# Side-chain replacements in a minibinder for a NadR/Ttd14 AAA domain protein

Target, a NadR/Ttd14 AAA domain-containing protein from Bacteroidota (possibly a single domain of it): MLWFLCYKRLNYPKKHIITGAPGTGKTTLIEALKAEGYPCMPEVSRQVIILEQQSGSTGTPWQDIVRFADLVFHGFLGGVAAYPEALFTDRSPIDLIAYLYLEGKPIFKELDQYPYSEKFRKRVFFAPTWESIYHPDEQRQQDFAYCLELEGALVNVYTERSFELVYLPKEPVAQRVTFVKRHLENGTNH

Starting minibinder: MDEILEKLEEMIKIPELKNRANALYIVYQNYLEEAEKTGEKDEEVLKNIKKAFDELYKRWEKLQ

Here is the predicted structure of the unmutated complex.
């Protein structure tokens, strides 16, 4: 039993990252891919925020971005264990590097040294920021200008780590799903 | 060269401004390339790029 689990873990596929700034339609795309039978590993950031607020702790992005990043990173490690056959991941720990980069905070060792190239496919699906789908909310802490800055930070940190960003079309979710499926078929080897 | 891109290239050399200036440079360069390719300008995106630039410029002025 144990050797089989180890063997299966060694043969797990590298995952495609789907990422982008908030308000880019990423969640709708993830749900559509899941509905077509593509296993997706969820992001953990929302749950981290909820749990920190419920416990009166400070690990939210607006209170302590370093603590938030640490909690989300470790939640990601748990997600890898829970979703070993996932083909897509909703964001990655590289997104945390982008948040820390933009805020001028240090990147802690475990986040920096995680083996991204061994776990993720080189091709990353990137949801661009665009005004027509951005919905300002009176209770949101991030405005559209900040989302654009975050987009720039995401592009910087992914390309510095040698990932290839494939921009999702600014089109409805059905066309985005078709686009993703087409680019999986154009992937290297296998 | 675009005046905003030139100023951002200068700001990228200043440690206190480097990361935000670089992030803004990337997004603005992508905006300009998309506008040239499509022939269409997204005025709301441009407005918000300029908003972010103005905040960064204020910080640059304080460092002078």

The site centers on a helical stretch of the target from F144 to N156, with Y101, L102, E103 and E131 nearby. The binder meets it with helices 2 and 3. Residues numbered above 100 are the target's, and the rest are the binder's.

Every structure and binding outcome here is predicted, and none has been measured. Each candidate is built from and compared with the working design, the best one so far.

## Facing the target's F144–N156 stretch

K51R lengthens a helix 3 lysine that only grazes the target's A145. I'm tempted to drop it from the panel. Would that mean missing a better predicted binder?

Result: No, drop it; predicted binding declines sharply, and no reliable pose emerges. The charge is conserved and the original contact is faint, so the contacts do not explain the loss.

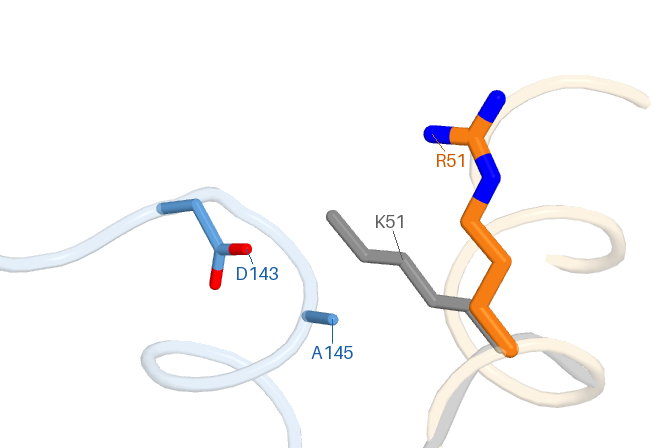
K51R overlaid on the working design's pose near D143 and A145, with the old side chain gray, the new one orange and target residues blue. Only one of the repeated predictions is pictured each time, with dashes for its possible hydrogen bonds; the description keeps to bonds found in a majority of the models.

The next candidate combines N22A, I26G and V45E. N22 hydrogen-bonds to the target's Y101 and N156, I26 rests on G152, V155 and N156, and V45 lies against F144 and L148. For predicted binding, is this an upgrade or a downgrade?

Result: A large downgrade, with no dependable placement on the target. Alanine gives up side-chain hydrogen bonds, glycine removes packing and can loosen a helix, and glutamate brings charge to a hydrophobic patch. Any of these could be responsible.

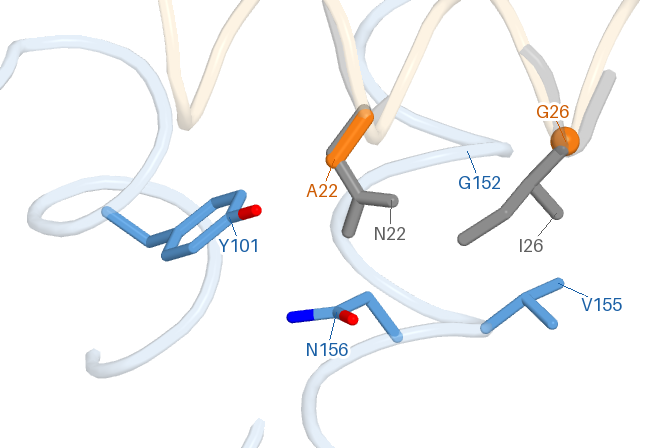
I26G and N22A overlaid on the working design's pose, beside target Y101, G152, V155 and N156.

A52R replaces a helix 3 alanine that sits against the target's E149. Is the target expected to be bound less tightly?

Result: No, about equally tightly in the prediction. R52 forms a salt bridge with E149 and touches A145, but the working design stays. The new pair may only repay the cost of desolvating and ordering a long side chain, and binder R20 already partners E149.

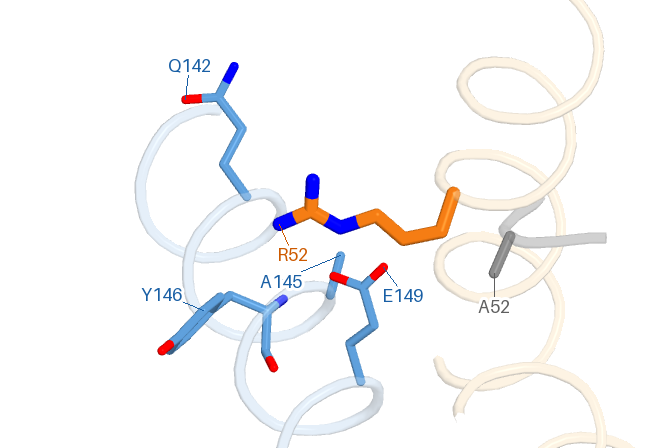
A52R with target Q142, A145, Y146 and E149.

A23I, V27I and E34D come together. A23 nestles against the target's G152 and A153, V27 touches L148, and E34 brushes K170. Tell me whether this candidate gains or loses predicted affinity.

Result: It loses much of its predicted affinity, and its pose is uncertain. Alanine facing glycine and alanine suggests a close approach between helices, which isoleucine could crowd, though the replacements cannot be separated here.

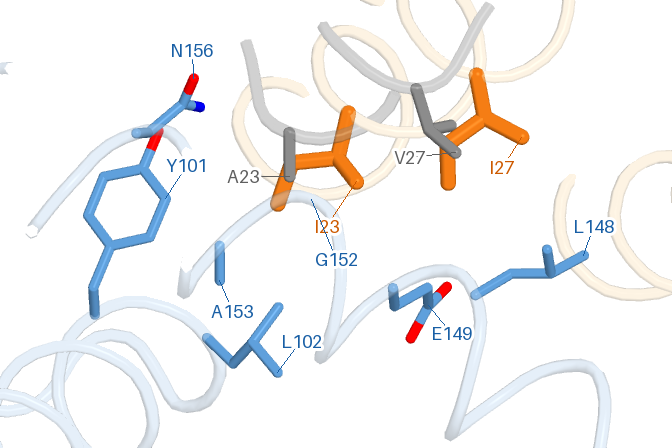
A23I and V27I among target Y101, L102, L148, E149, G152, A153 and N156.

Another candidate joins I26G, V27W and V45E, at the residues covering the target's G152, V155, N156, L148 and F144. Would leaving it off the panel mean missing a better predicted binder?

Result: No; computed binding falls steeply, with no trustworthy pose. I26G and V45E also appear in an earlier unsuccessful candidate, so this says little about tryptophan itself.

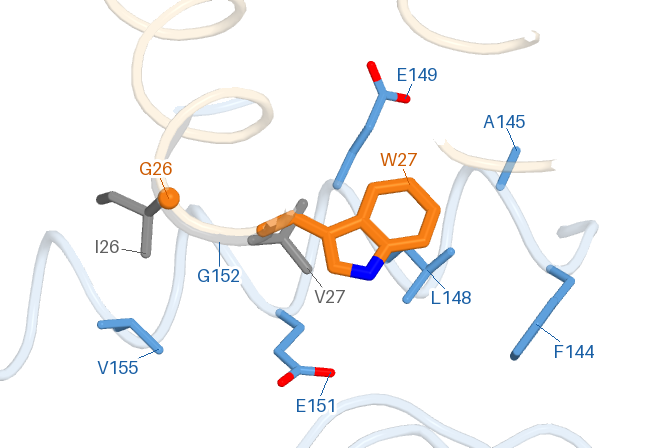
V27W and I26G overlaid on the working design's pose, near target F144, A145, L148, E149, E151, G152 and V155.

Now take I26L, E34D and N48L. I26 lies on the target's G152, V155 and N156, E34 just reaches K170, and N48 rests against F144 and A145. Is this a predicted upgrade or downgrade?

Result: A downgrade, again without a settled pose. Leucine at 26 keeps the size but moves the branch point, while leucine at 48 removes a polar group. Shape may matter more than added hydrophobicity, but no replacement is isolated.

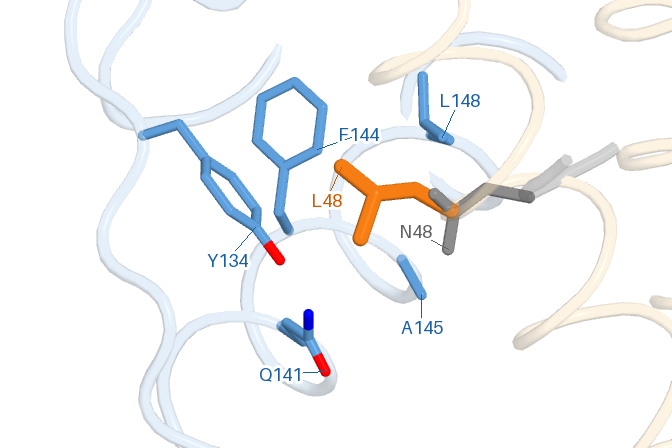
N48L beside target Y134, Q141, F144, A145 and L148.

## The contacts around N156 and E131

I26Y alone puts an aromatic ring where isoleucine meets the target's G152, V155 and N156. Will the target be bound less tightly in the model?

Result: Yes, far less tightly as modelled, and the binder finds no convincing position. The ring is plausibly too large. Together with the glycine and leucine candidates, this suggests a spot suited to isoleucine's particular shape.

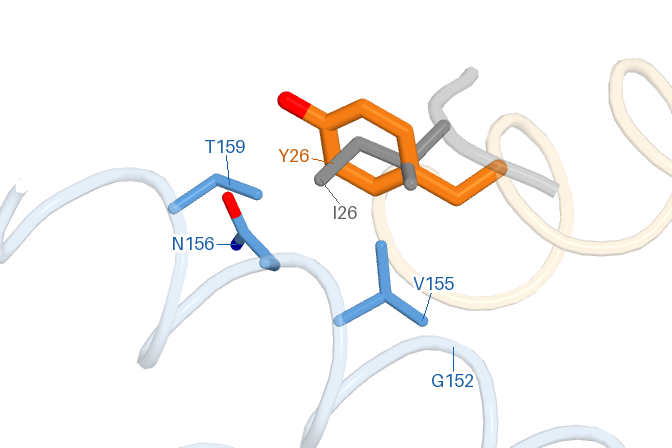
I26Y facing target G152, V155, N156 and T159.

E44D shortens a helix 3 glutamate that lies against the target's E131 and F144. Tell me whether predicted affinity rises or falls.

Result: Predicted affinity falls sharply, leaving the pose unresolved. Aspartate keeps the negative charge but offers less carbon for packing and is a poorer helix former, either of which might account for the drop.

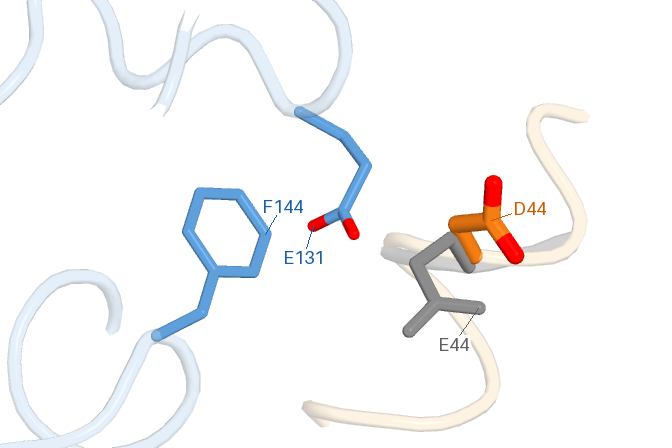
E44D next to target E131 and F144.

N22Q extends the asparagine that hydrogen-bonds to the target's Y101 and N156. If I drop it from the panel, do I miss a better predicted binder?

Result: No; expected binding is much weaker, and no firm pose appears. Glutamine carries the same amide one carbon farther out, probably too far to serve both partners.

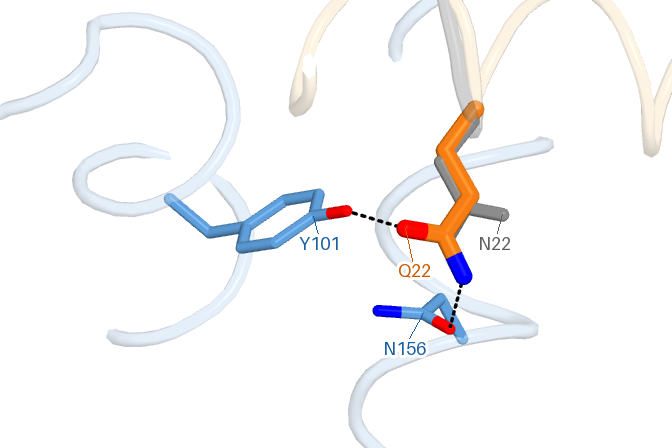
N22Q with target Y101 and N156.

## The side toward Y167 and E151

N30Q, E34D and E55K are combined. N30 only skims the target's Y167, E34 does the same with K170, and E55 has no lasting target contact. For predicted binding, upgrade or downgrade?

Result: A large upgrade, and this becomes the working design. Q30 and D34 still make only glancing contacts and K55 makes no steady one, so the contacts do not explain the gain. Q30 does hydrogen-bond to Y167 in later models, and swapping glutamate for lysine may suit this acidic site. No single replacement can take the credit.

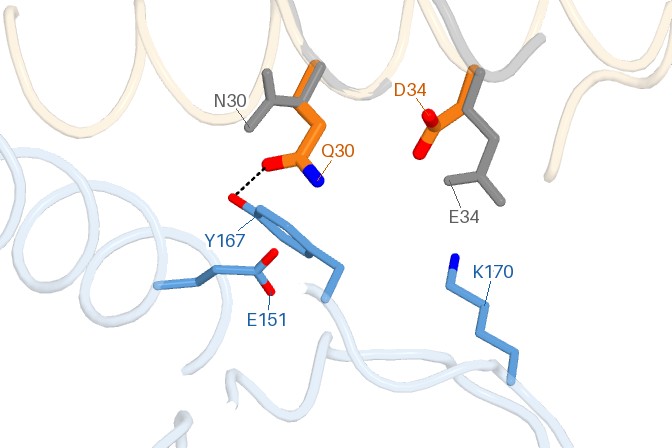
N30Q and E34D near target E151, Y167 and K170.

V27K replaces a valine that, in the new working design, touches the target's L148 and E151. Is the target predicted to be bound less tightly?

Result: No, more tightly in the prediction, and V27K is carried forward. K27 keeps both contacts and adds a salt bridge with E151, although binder E44 loses its packing with F144. Lysine likely suits this mixed surface because its carbon chain covers the leucine while its tip meets the glutamate.

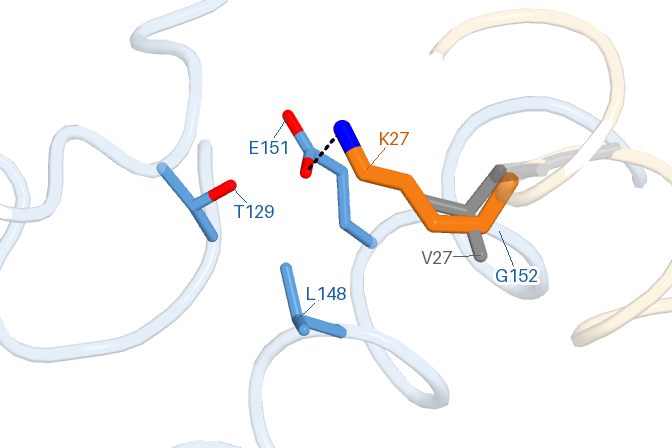
V27K among target T129, L148, E151 and G152.

## Around D143, E149 and Y101

L24N changes a helix 2 leucine that lightly touches the target's E149. Tell me whether the candidate gains or loses predicted affinity.

Result: It loses predicted affinity, even though N24 packs against E149 and hydrogen-bonds to it. Asparagine favors helices less than leucine does, so the new bond may come at a cost to the binder's own structure.

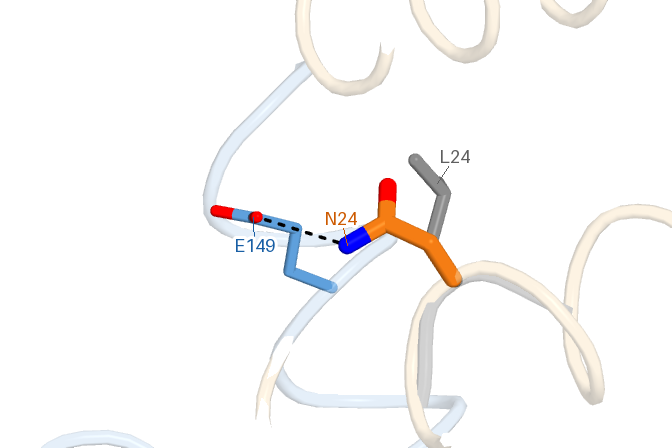
L24N beside target E149.

Consider A23I, Q30L and E44Y together. A23 sits on the target's G152 and A153, Q30 hydrogen-bonds to Y167, and E44 lies against the like-charged E131. Would dropping this candidate mean missing a better predicted binder?

Result: No, predicted binding declines greatly. I23 adds contacts with Y101, E149 and N156, Y44 rests on E131 and F144, and K27 reaches G152. However, L30 loses Y167, N22 loses its bond to N156, and I26 comes away from G152 and V155. Isoleucine may wedge the helices apart, which would fit the earlier A23I candidate, but it is never tested alone.

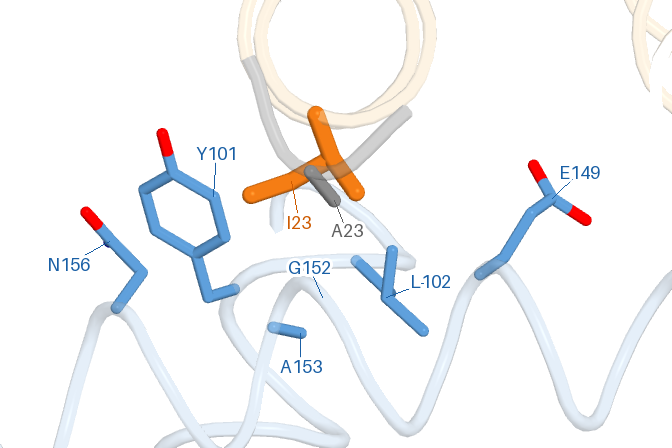
A23I surrounded by target Y101, L102, E149, G152, A153 and N156.

K55L replaces a helix 3 lysine with no persistent target contact. Is it an upgrade or a downgrade for predicted binding?

Result: A large downgrade. L55 makes no steady contact either, so direct interactions offer no explanation. Longer-range attraction between lysine and the acidic site is a possibility, and would fit the earlier gain that included E55K.

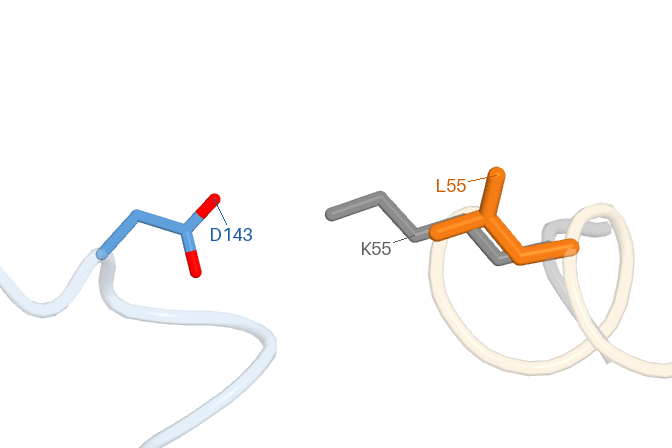
K55L and target D143.

N19I replaces an asparagine that lies against the target's Y101 and hydrogen-bonds to its backbone. Is the target expected to be bound less tightly?

Result: Yes, predicted binding is far weaker, and no credible pose remains. Isoleucine's side chain cannot make that hydrogen bond, which probably helps position helix 2.

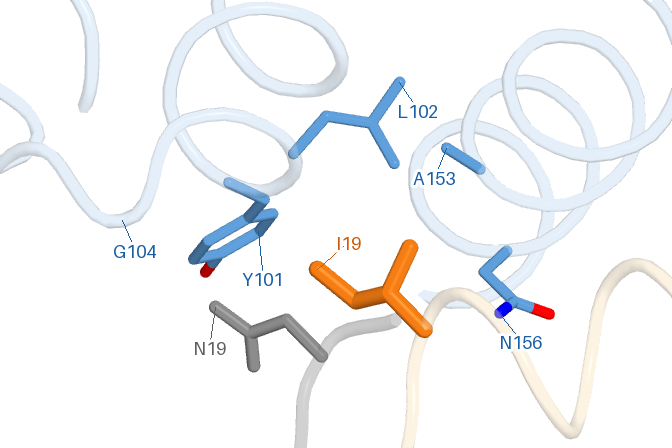
N19I near target Y101, L102, G104, A153 and N156.

## What this target wants from a binder

The best design carries V27K, N30Q, E34D and E55K. It has a confidently modelled interface and is predicted to bind far better than the start.

Final sequence: MDEILEKLEEMIKIPELKNRANALYIKYQQYLEDAEKTGEKDEEVLKNIKKAFDKLYKRWEKLQ

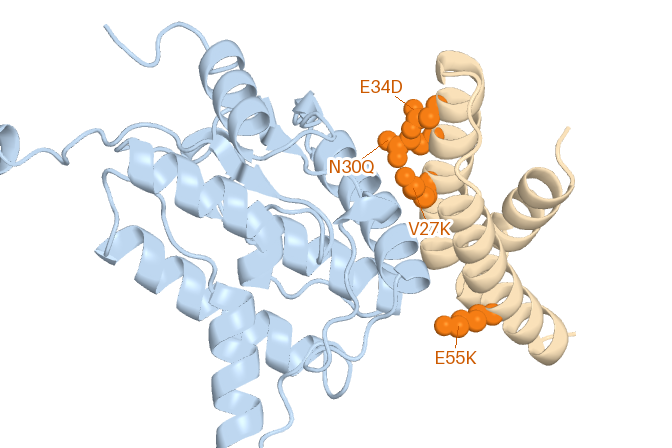
The final complex, with the target pale blue, the binder pale orange and side chains that differ from the start as orange spheres.

On helix 2, the predictions favor short amides at 19 and 22, bonding to the target's Y101 and N156. R20 is untested but bonds to the L102 backbone and pairs with E103 and E149. Near G152, the favored design keeps a small alanine at 23 and isoleucine at 26. Lysine at 27 spans L148 and E151, and glutamine at 30 reaches Y167.

On helix 3, V45 and N48 cover F144, L148 and A145, though neither is tested alone. K51 pairs with D143 in the final model, and position 52 accepts alanine or arginine. The predictions prefer glutamate to aspartate at 44, and lysine to leucine at 55.

They disfavor bulk at 26 and probably at 23, a hydrophobic swap at 19, and even the conservative N22Q and K51R. They also caution against chasing extra contacts: the new salt bridge at 52 leaves predicted binding about level, and the new hydrogen bond at 24 accompanies a decline.